Side-chain replacements in a nanobody designed against a Salmonella autotransporter-associated protein

The starting design was a 123-residue nanobody (VHH) modelled on a patch of strands and loops in the autotransporter-associated beta strand repeat-containing protein of Salmonella enterica, possibly a single domain of it.

Target: MVKSGDDALALSGANSYTGGTLISSGTLVATNVDALGSGDVTDNATLELNTGGTFDNAISGSGQVVKSGDKTLTLSGSNTYSGGTTISGGTLVATRYQRRYAGRQQR

Starting design: QVQLVESGGGLVQAGGSLRLSCAASESLSSINQMGWFRQAPGPEREFVATIIFDIDRTYYRNSVKGRFTISRDNAKNTVYLQMNNMKPEDTAVYYCAAKVLSPRNGALTDKYWGQGTQVTVSS

Predicted complex (target, then binder):
């Protein structure tokens, strides 16, 4: 799955693809924790998560992650993205690899 | 199949306002998202605005933020683009687009386009 346009694209169903997700521009909006299949997410632009539950895909890349909507979302994957996290609604809980901040950038 | 009909285009002076309408042939509840794109002579079609219906969120091209507003009327199956403080660079054919989730369980969406409506901003 490749998202490459400057527009926003919503994926609102549970999806079963295994080849991973590349976000090269614009905003990919997941409204279901299973919307991005089972592969890793390479986020080089904006991944927006507007859902509750547990999102367990690993997120990497230079892009940002936006948590939106009023629900509580848990990120349980191995996350190394560098573009920052914005919470515009609800609660975001990170429950994996907290010790990756043992250095200053990985607290 | 989703059919889209745009209206409301025309000539406006710089600083003026127009409202575009896009009527869909189906209920908006069966459509994942709708948006507006524009094409001026030469450049490719560029994104303007999108509304994602189930989460009620809107997204804009940076150059139109604060001037353009996308909105909906569920009873009329219609999406609007309110364009304020218009500039000559907003001159283009404006296209309505809709995305509907594919019937296949693959998360891909089918994309539908209107015929376009001309907007001309005179200086």
């Amino acid at each position: 799955m490749v998202k490459s346009g400057d527009d926003a694209l919503a994926l609102s169903g549970a999806n079963s693809y295994t080849g991973g997700t590349l976000i090269s521009s614009g905003t990919l909006v997941a409204t279901n924790v299973d919307a991005l299949g089972s592969g890793d997410v390479t986020d080089n632009a904006t991944l927006e998560l507007n859902t509750g539950g547990t999102f367990d895909n690993a997120i990497s890349g230079s892009g940002q992650v936006v948590k939106s909507g009023d629900k509580t979302l848990t990120l349980s994957g191995s996350n190394t993205y560098s573009g920052g996290t914005t919470i515009s609604g609800g609660t975001l809980v990170a429950t994996r690899y907290q010790r990756r901040y043992a250095g200053r950038q990985q607290r | 199949q989703v059919q889209l009909v745009e209206s409301g285009g025309g000539l406006v002076q710089a600083g003026g306002s127009l409202r575009l309408s896009c009527a869909a042939s189906e209920s908006l509840s069966s459509i994942n998202q709708m948006g507006w794109f524009r094409q001026a002579p030469g450049p490719e079609r560029e994104f303007v605005a999108t509304i994602i219906f189930d989460i009620d969120r809107t997204y804009y091209r940076n150059s139109v933020k604060g001037r353009f507003t996308i909105s909906r009327d569920n009873a009329k199956n219609t999406v609007y683009l309110q364009m304020n403080n218009m500039k000559p660079e907003d001159t283009a054919v404006y296209y309505c687009a809709a995305k509907v989730l594919s019937p296949r369980n693959g998360a891909l969406t089918d994309k539908y386009w209107g015929q376009g409506t001309q907007v001309t901003v005179s200086s």

Numbering is sequential along each chain and follows no antibody scheme. In CDR1, Asn32 and Gln33 hydrogen-bonded to the backbone of the target's Ala8–Ala10 strand. CDR2 covered target Val29, Thr31, Glu48 and Asn50, while framework Phe37 and Phe47 and CDR3 Lys99 surrounded target Asp7. All structures and outcomes were computed, not measured.

1. Asn32Asp/Lys99Tyr changed the binder's hydrogen bond donor to target Ala10 and a lysine that paired with target Asp7 and touched Leu9. The variant was predicted to bind more weakly than the starting design. Asp32 only grazed target Ser12, Tyr99 kept Leu9 but not Asp7, and binder Arg57 left target Ser68. Either lost polar bond could have mattered.

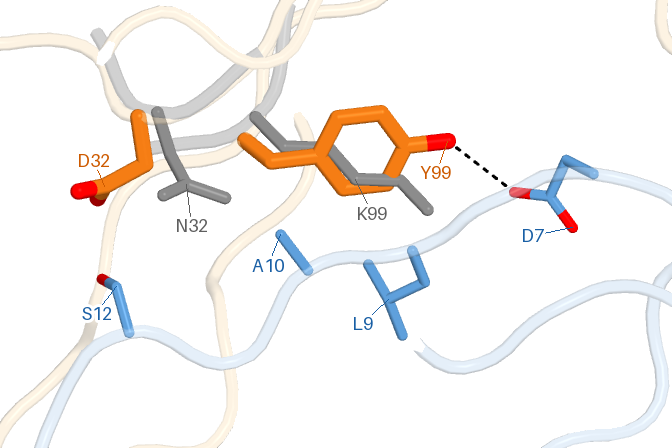
Asn32Asp/Lys99Tyr near target Asp7, Leu9, Ala10 and Ser12, with old side chains gray, new ones orange and target residues blue. The close-ups each come from a single predicted structure, whose polar contacts are dashed; the text goes by what most predictions agree on, which may be fewer bonds.

2. Asn32Asp alone altered the same partner of the target's Ala10 backbone. It too was a poorer predicted binder. The hydrogen bond disappeared, probably because a carboxylate cannot donate to a backbone carbonyl as an amide can.

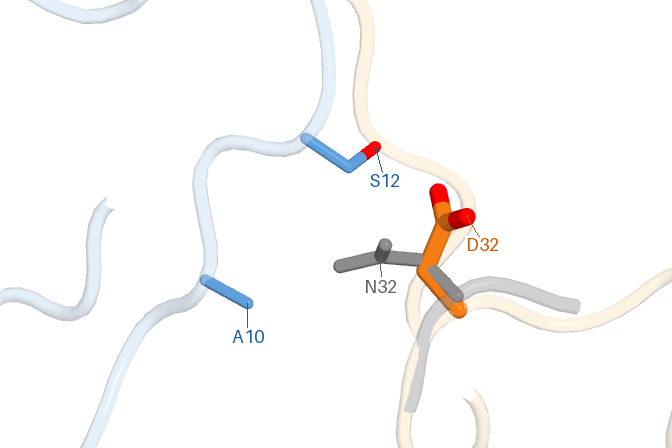
Asn32Asp beside target Ala10 and Ser12.

3. Ile55Arg/Tyr59Ala involved two CDR2 residues: Ile55 rested on target Thr31 and Asn50, and Tyr59 lay across target Ala8, Val29 and Glu48, hydrogen-bonding to the last. Predicted binding was much weaker. The nanobody could not be placed reliably, and the two effects could not be separated.

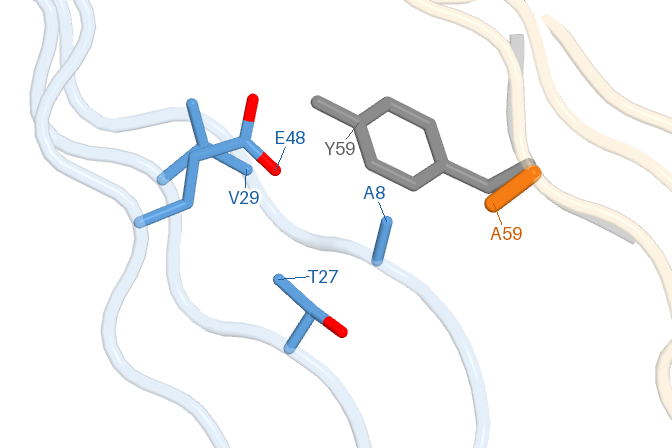
Tyr59Ala, laid onto the earlier design's pose, with target Ala8, Thr27, Val29 and Glu48.

4. Ile55Tyr put an aromatic ring where isoleucine met target Thr31 and Asn50. This gave a far poorer predicted binder, with an uncertain pose. The site may suit a compact aliphatic group better than a long or bulky one.

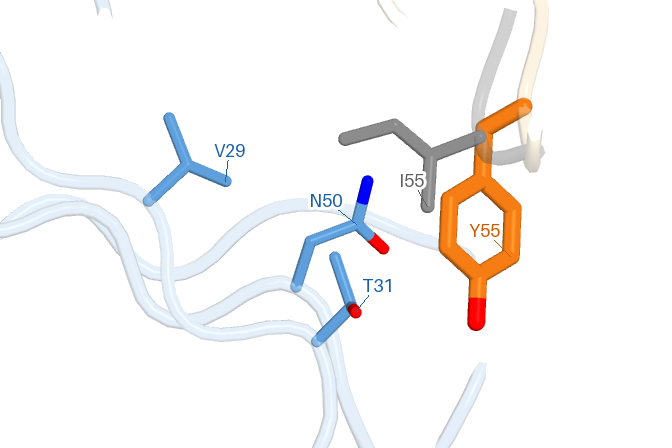
Ile55Tyr with target Val29, Thr31 and Asn50.

5. Tyr59Gly removed the side chain spanning target Ala8, Val29 and Glu48. The variant was predicted to bind much more weakly. No dependable pose emerged, suggesting that the ring and its hydroxyl anchored CDR2.

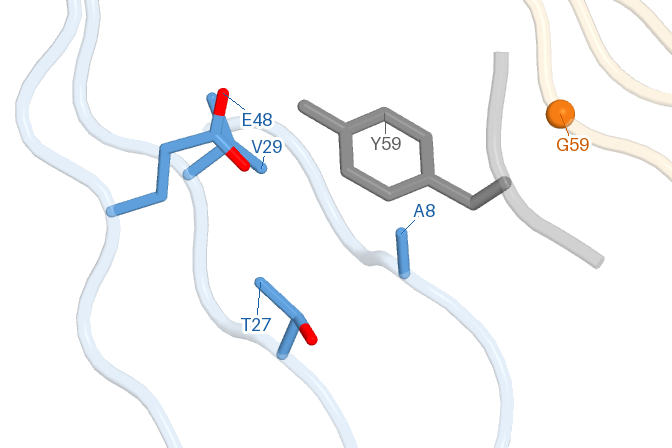
Tyr59Gly with target Ala8, Thr27, Val29 and Glu48.

6. Ile52Leu/Asn105Asp/Gly106His replaced a CDR2 residue lying against target Ala10 and Val29 and two CDR3 residues that brushed target Asn15. The result was a poorer predicted binder. Leu52 retained both neighbours, while Asp105 and His106 found no lasting partner. These small contact changes did not clearly explain the decline.

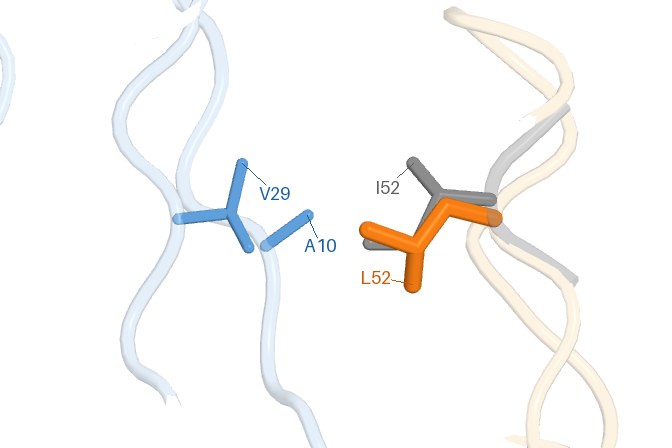
Ile52Leu with target Ala10 and Val29.

7. Tyr59Asn offered a small amide to target Ala8, Val29 and Glu48 in place of the ring. Predicted binding weakened sharply, and the pose was unresolved. Asparagine can donate hydrogen bonds but probably lacked tyrosine's reach and nonpolar surface.

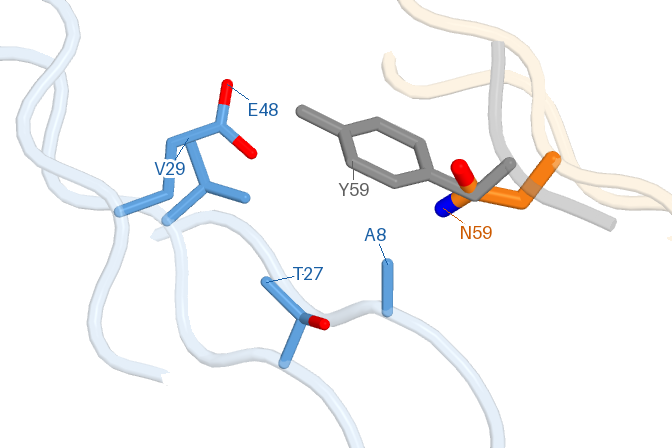
Tyr59Asn with target Ala8, Thr27, Val29 and Glu48.

8. Thr50Met/Tyr59Glu changed a CDR2 threonine marginally touching target Ala8 and the tyrosine bonded to target Glu48. This variant was a much poorer predicted binder and had no reliable placement. Losing the ring and bringing an acid near Glu48 were plausible causes, although Met50 was never tested alone.

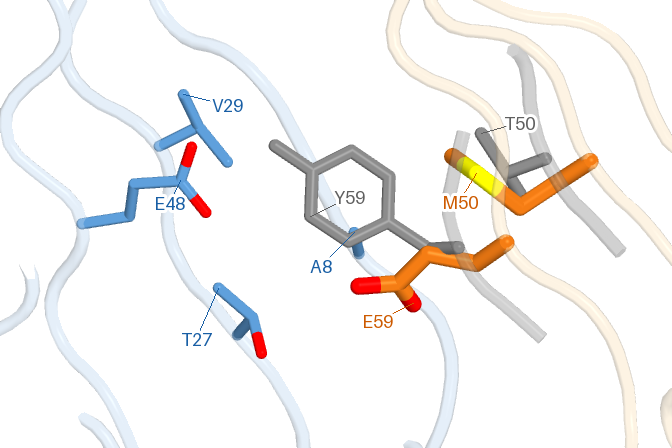
Thr50Met/Tyr59Glu with target Ala8, Thr27, Val29 and Glu48.

9. Asn32Phe/Asp54Asn/Asn105His replaced the donor to target Ala10 and two residues in light contact, Asp54 with target Ser12 and Thr31 and Asn105 with target Asn15. The variant was predicted to bind far more weakly. Phe32 leaned on Ala10 and Ser12 without a hydrogen bond, and the other two disengaged. Binder Arg61 gained a salt bridge to target Asp6, but Gln33 lost its bond to Ala10, Phe37 left Asp7 and Ile52 left Val29, suggesting that the nanobody had shifted.

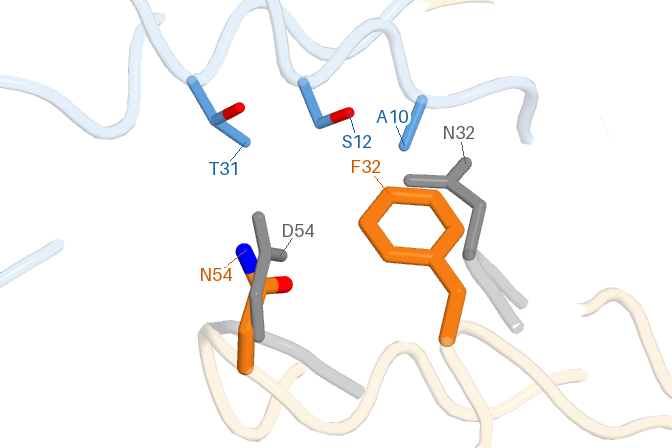
Asn32Phe/Asp54Asn with target Ala10, Ser12 and Thr31.

10. Lys99Tyr/Pro103Lys/Thr109Val lay entirely in CDR3. Lys99 contacted target Asp7 and Leu9, Pro103 had no regular partner, and Thr109 skimmed Leu9. The variant was predicted to bind more tightly and became the working design. Tyr99 hydrogen-bonded to Asp7 and, with Val109 and Gln33, enclosed Leu9. Lys103 stayed free, and Arg57 left target Ser68. Better nonpolar cover of Leu9 was a likely reason, though no replacement was isolated.

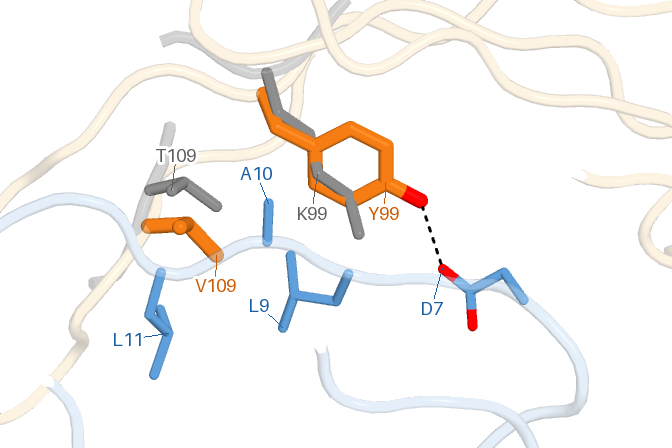
Lys99Tyr/Thr109Val with target Asp7, Leu9, Ala10 and Leu11.

11. Tyr59Arg placed a positive charge at the position touching target Ala8, Val29 and Glu48. It was a far poorer predicted binder than the working design, with no trustworthy pose. A possible salt bridge to Glu48 apparently could not substitute for the ring's fit.

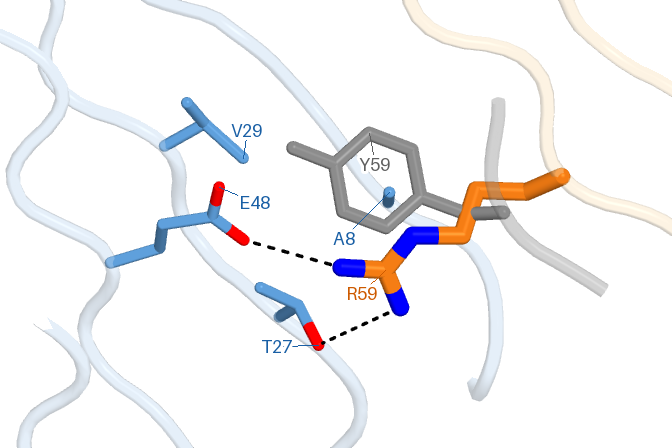
Tyr59Arg with target Ala8, Thr27, Val29 and Glu48.

12. Asp54Thr/Arg57Lys changed a residue at the edge of target Ser12 and Thr31 and the salt-bridge partner of target Glu48. Predicted binding was essentially unchanged, and the pair was not retained. Thr54 brushed Thr31 and Lys57 kept the bridge, suggesting that either basic residue could serve.

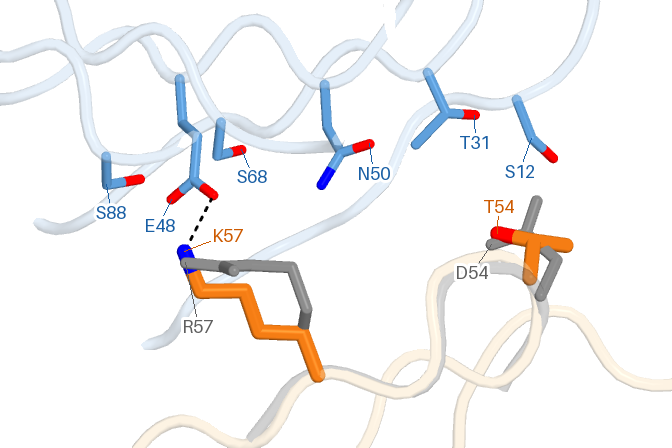
Asp54Thr/Arg57Lys with target Ser12, Thr31, Glu48, Asn50, Ser68 and Ser88.

13. Lys103Ser shortened a CDR3 side chain that had no persistent target contact. The variant was a comparable predicted binder, and Lys103 stayed. Serine also made no contact, so the lysine had probably contributed little in trial 10.

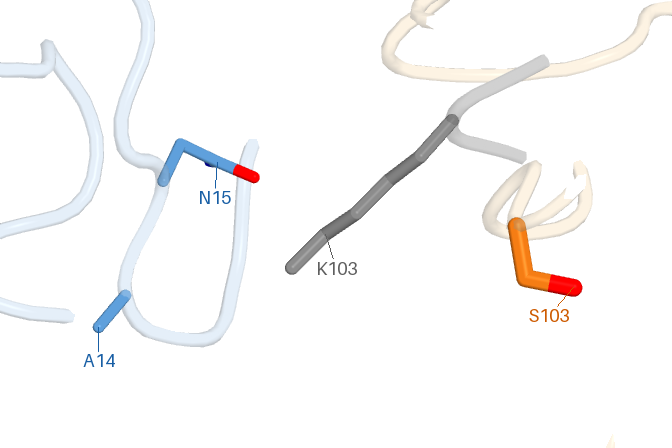
Lys103Ser near target Ala14 and Asn15.

14. Leu101Glu replaced a CDR3 leucine loosely touching target Ser12 and Gly13. This better predicted binder became the working design. Glu101 hydrogen-bonded to the Gly13 backbone, although Gln33 lost contact with target Leu9. The loop's exposed backbone presumably favored a hydrogen bond acceptor over a hydrocarbon.

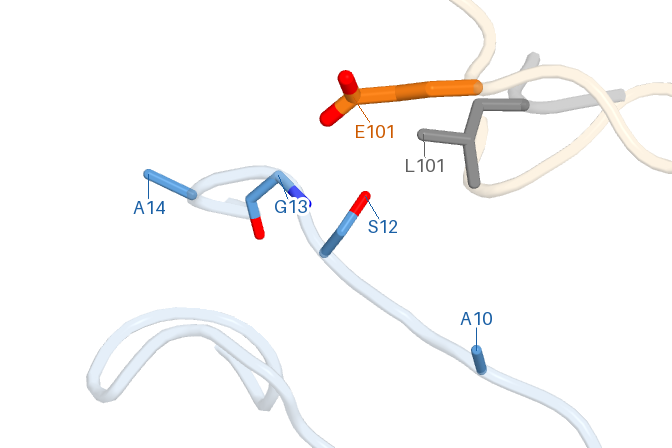
Leu101Glu with target Ala10, Ser12, Gly13 and Ala14.

15. Tyr59Gly/Leu108Phe removed the ring over target Ala8, Val29 and Glu48 and enlarged a CDR3 leucine then nestled among target Met1, Leu11, Asn15 and Tyr17. The variant was predicted to bind much more weakly. Neither new residue held a contact, though binder Ala107 reached Asn15. Given trial 5, Gly59 could have sufficed, leaving the effect of Phe108 uncertain.

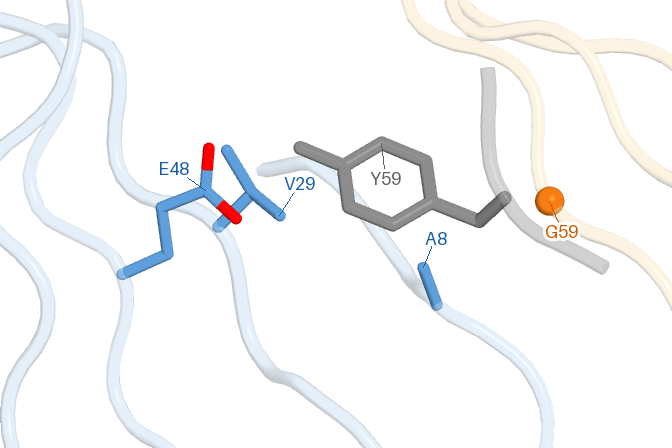
Tyr59Gly with target Ala8, Val29 and Glu48.

16. Arg57Lys/Gly106Pro altered the partner of target Glu48 and a CDR3 glycine then grazing target Ser16. The variant was predicted to bind more tightly and was carried forward. Lys57 preserved the salt bridge, and Pro106 settled against target Gly13 and Asn15. The binder also gained a backbone hydrogen bond from Ala107 to Asn15, contact between Val109 and Leu9, and a salt bridge from Lys111 to Asp7. Proline may have stiffened CDR3 in a fitting shape, since Lys57 had appeared neutral in trial 12, but neither was tested alone.

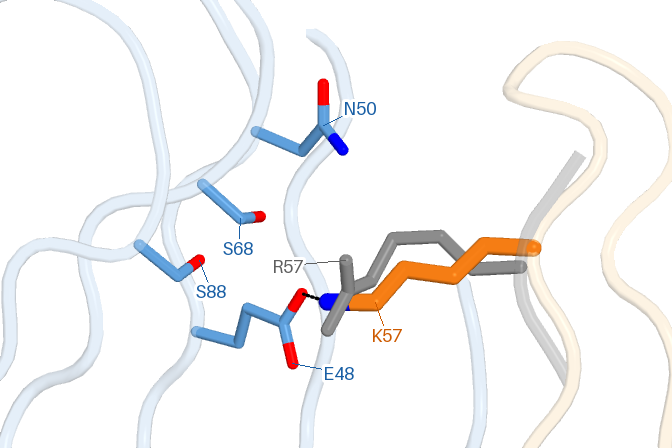
Arg57Lys with target Glu48, Asn50, Ser68 and Ser88.

17. Glu101Tyr/Pro106Ile/Lys111Val changed three CDR3 contacts. Glu101 now touched target Leu11 and bonded to Ser12 and Gly13, Pro106 met Gly13 and Asn15, and Lys111 paired with Asp7. The result was a much poorer predicted binder. Tyr101 kept its packing and the Ser12 backbone bond but lost those to Gly13 and the Ser12 side chain. Ile106 retained its neighbours, Val111 lost the salt bridge, and binder Asp54 left target Thr31. The missing polar bonds and greater loop freedom may each have contributed.

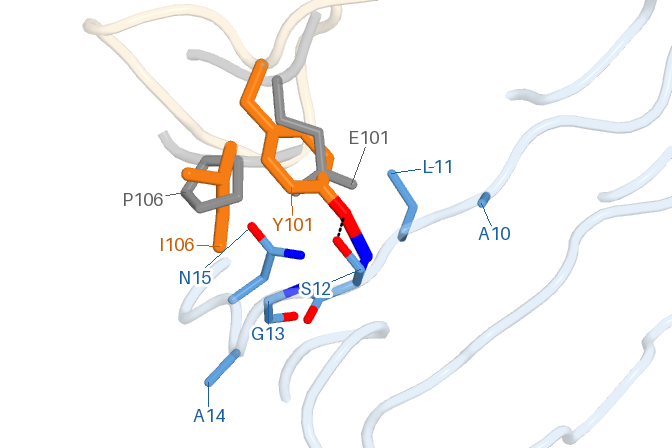
Glu101Tyr/Pro106Ile with target residues Ala10 through Asn15.

The best design came from trial 16 and carried Arg57Lys/Lys99Tyr/Leu101Glu/Pro103Lys/Gly106Pro/Thr109Val. It was predicted to bind far more tightly than the starting design, with a confidently modelled interface.

Final design: QVQLVESGGGLVQAGGSLRLSCAASESLSSINQMGWFRQAPGPEREFVATIIFDIDKTYYRNSVKGRFTISRDNAKNTVYLQMNNMKPEDTAVYYCAAYVESKRNPALVDKYWGQGTQVTVSS

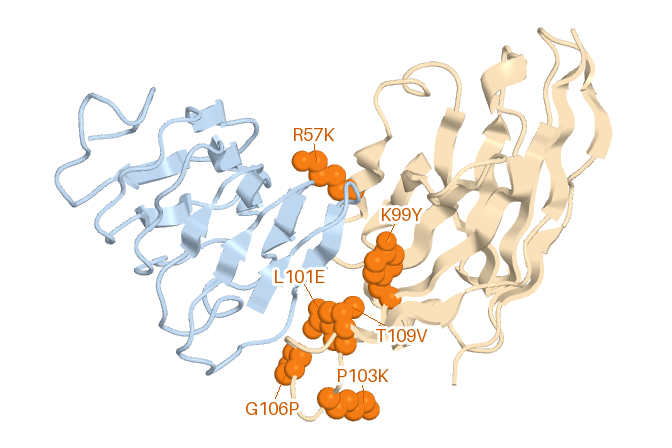
The final complex, with the target pale blue, the binder pale orange and side chains differing from the start as orange spheres.

The predictions favored a binder that kept its CDR2 contacts and fitted CDR3 to the target's Asp7–Asn15 stretch. In CDR2, this meant Tyr59 over target Ala8, Val29 and Glu48, compact aliphatic residues at 52 and 55, and a positive charge at 57 facing Glu48. In CDR1, it meant neutral amides, with Gln33 bonding to the strand backbone and Asn32 to Ala10 or, in the final model, Ser12.

In CDR3, the clearest gain came from an acceptor, Glu101, at the target's Ser12–Gly13 loop. The favored combination also had Tyr99 and Val109 covering target Leu9, Pro106 against Gly13 and Asn15, and Tyr99 and Lys111 bonding to Asp7 alongside the framework phenylalanines. Position 103 accepted lysine or serine. The predictions argued against replacing Tyr59, adding bulk at 55, putting an acid at 32, or trading the polar contacts of CDR3 for hydrophobic ones at 101 and 111.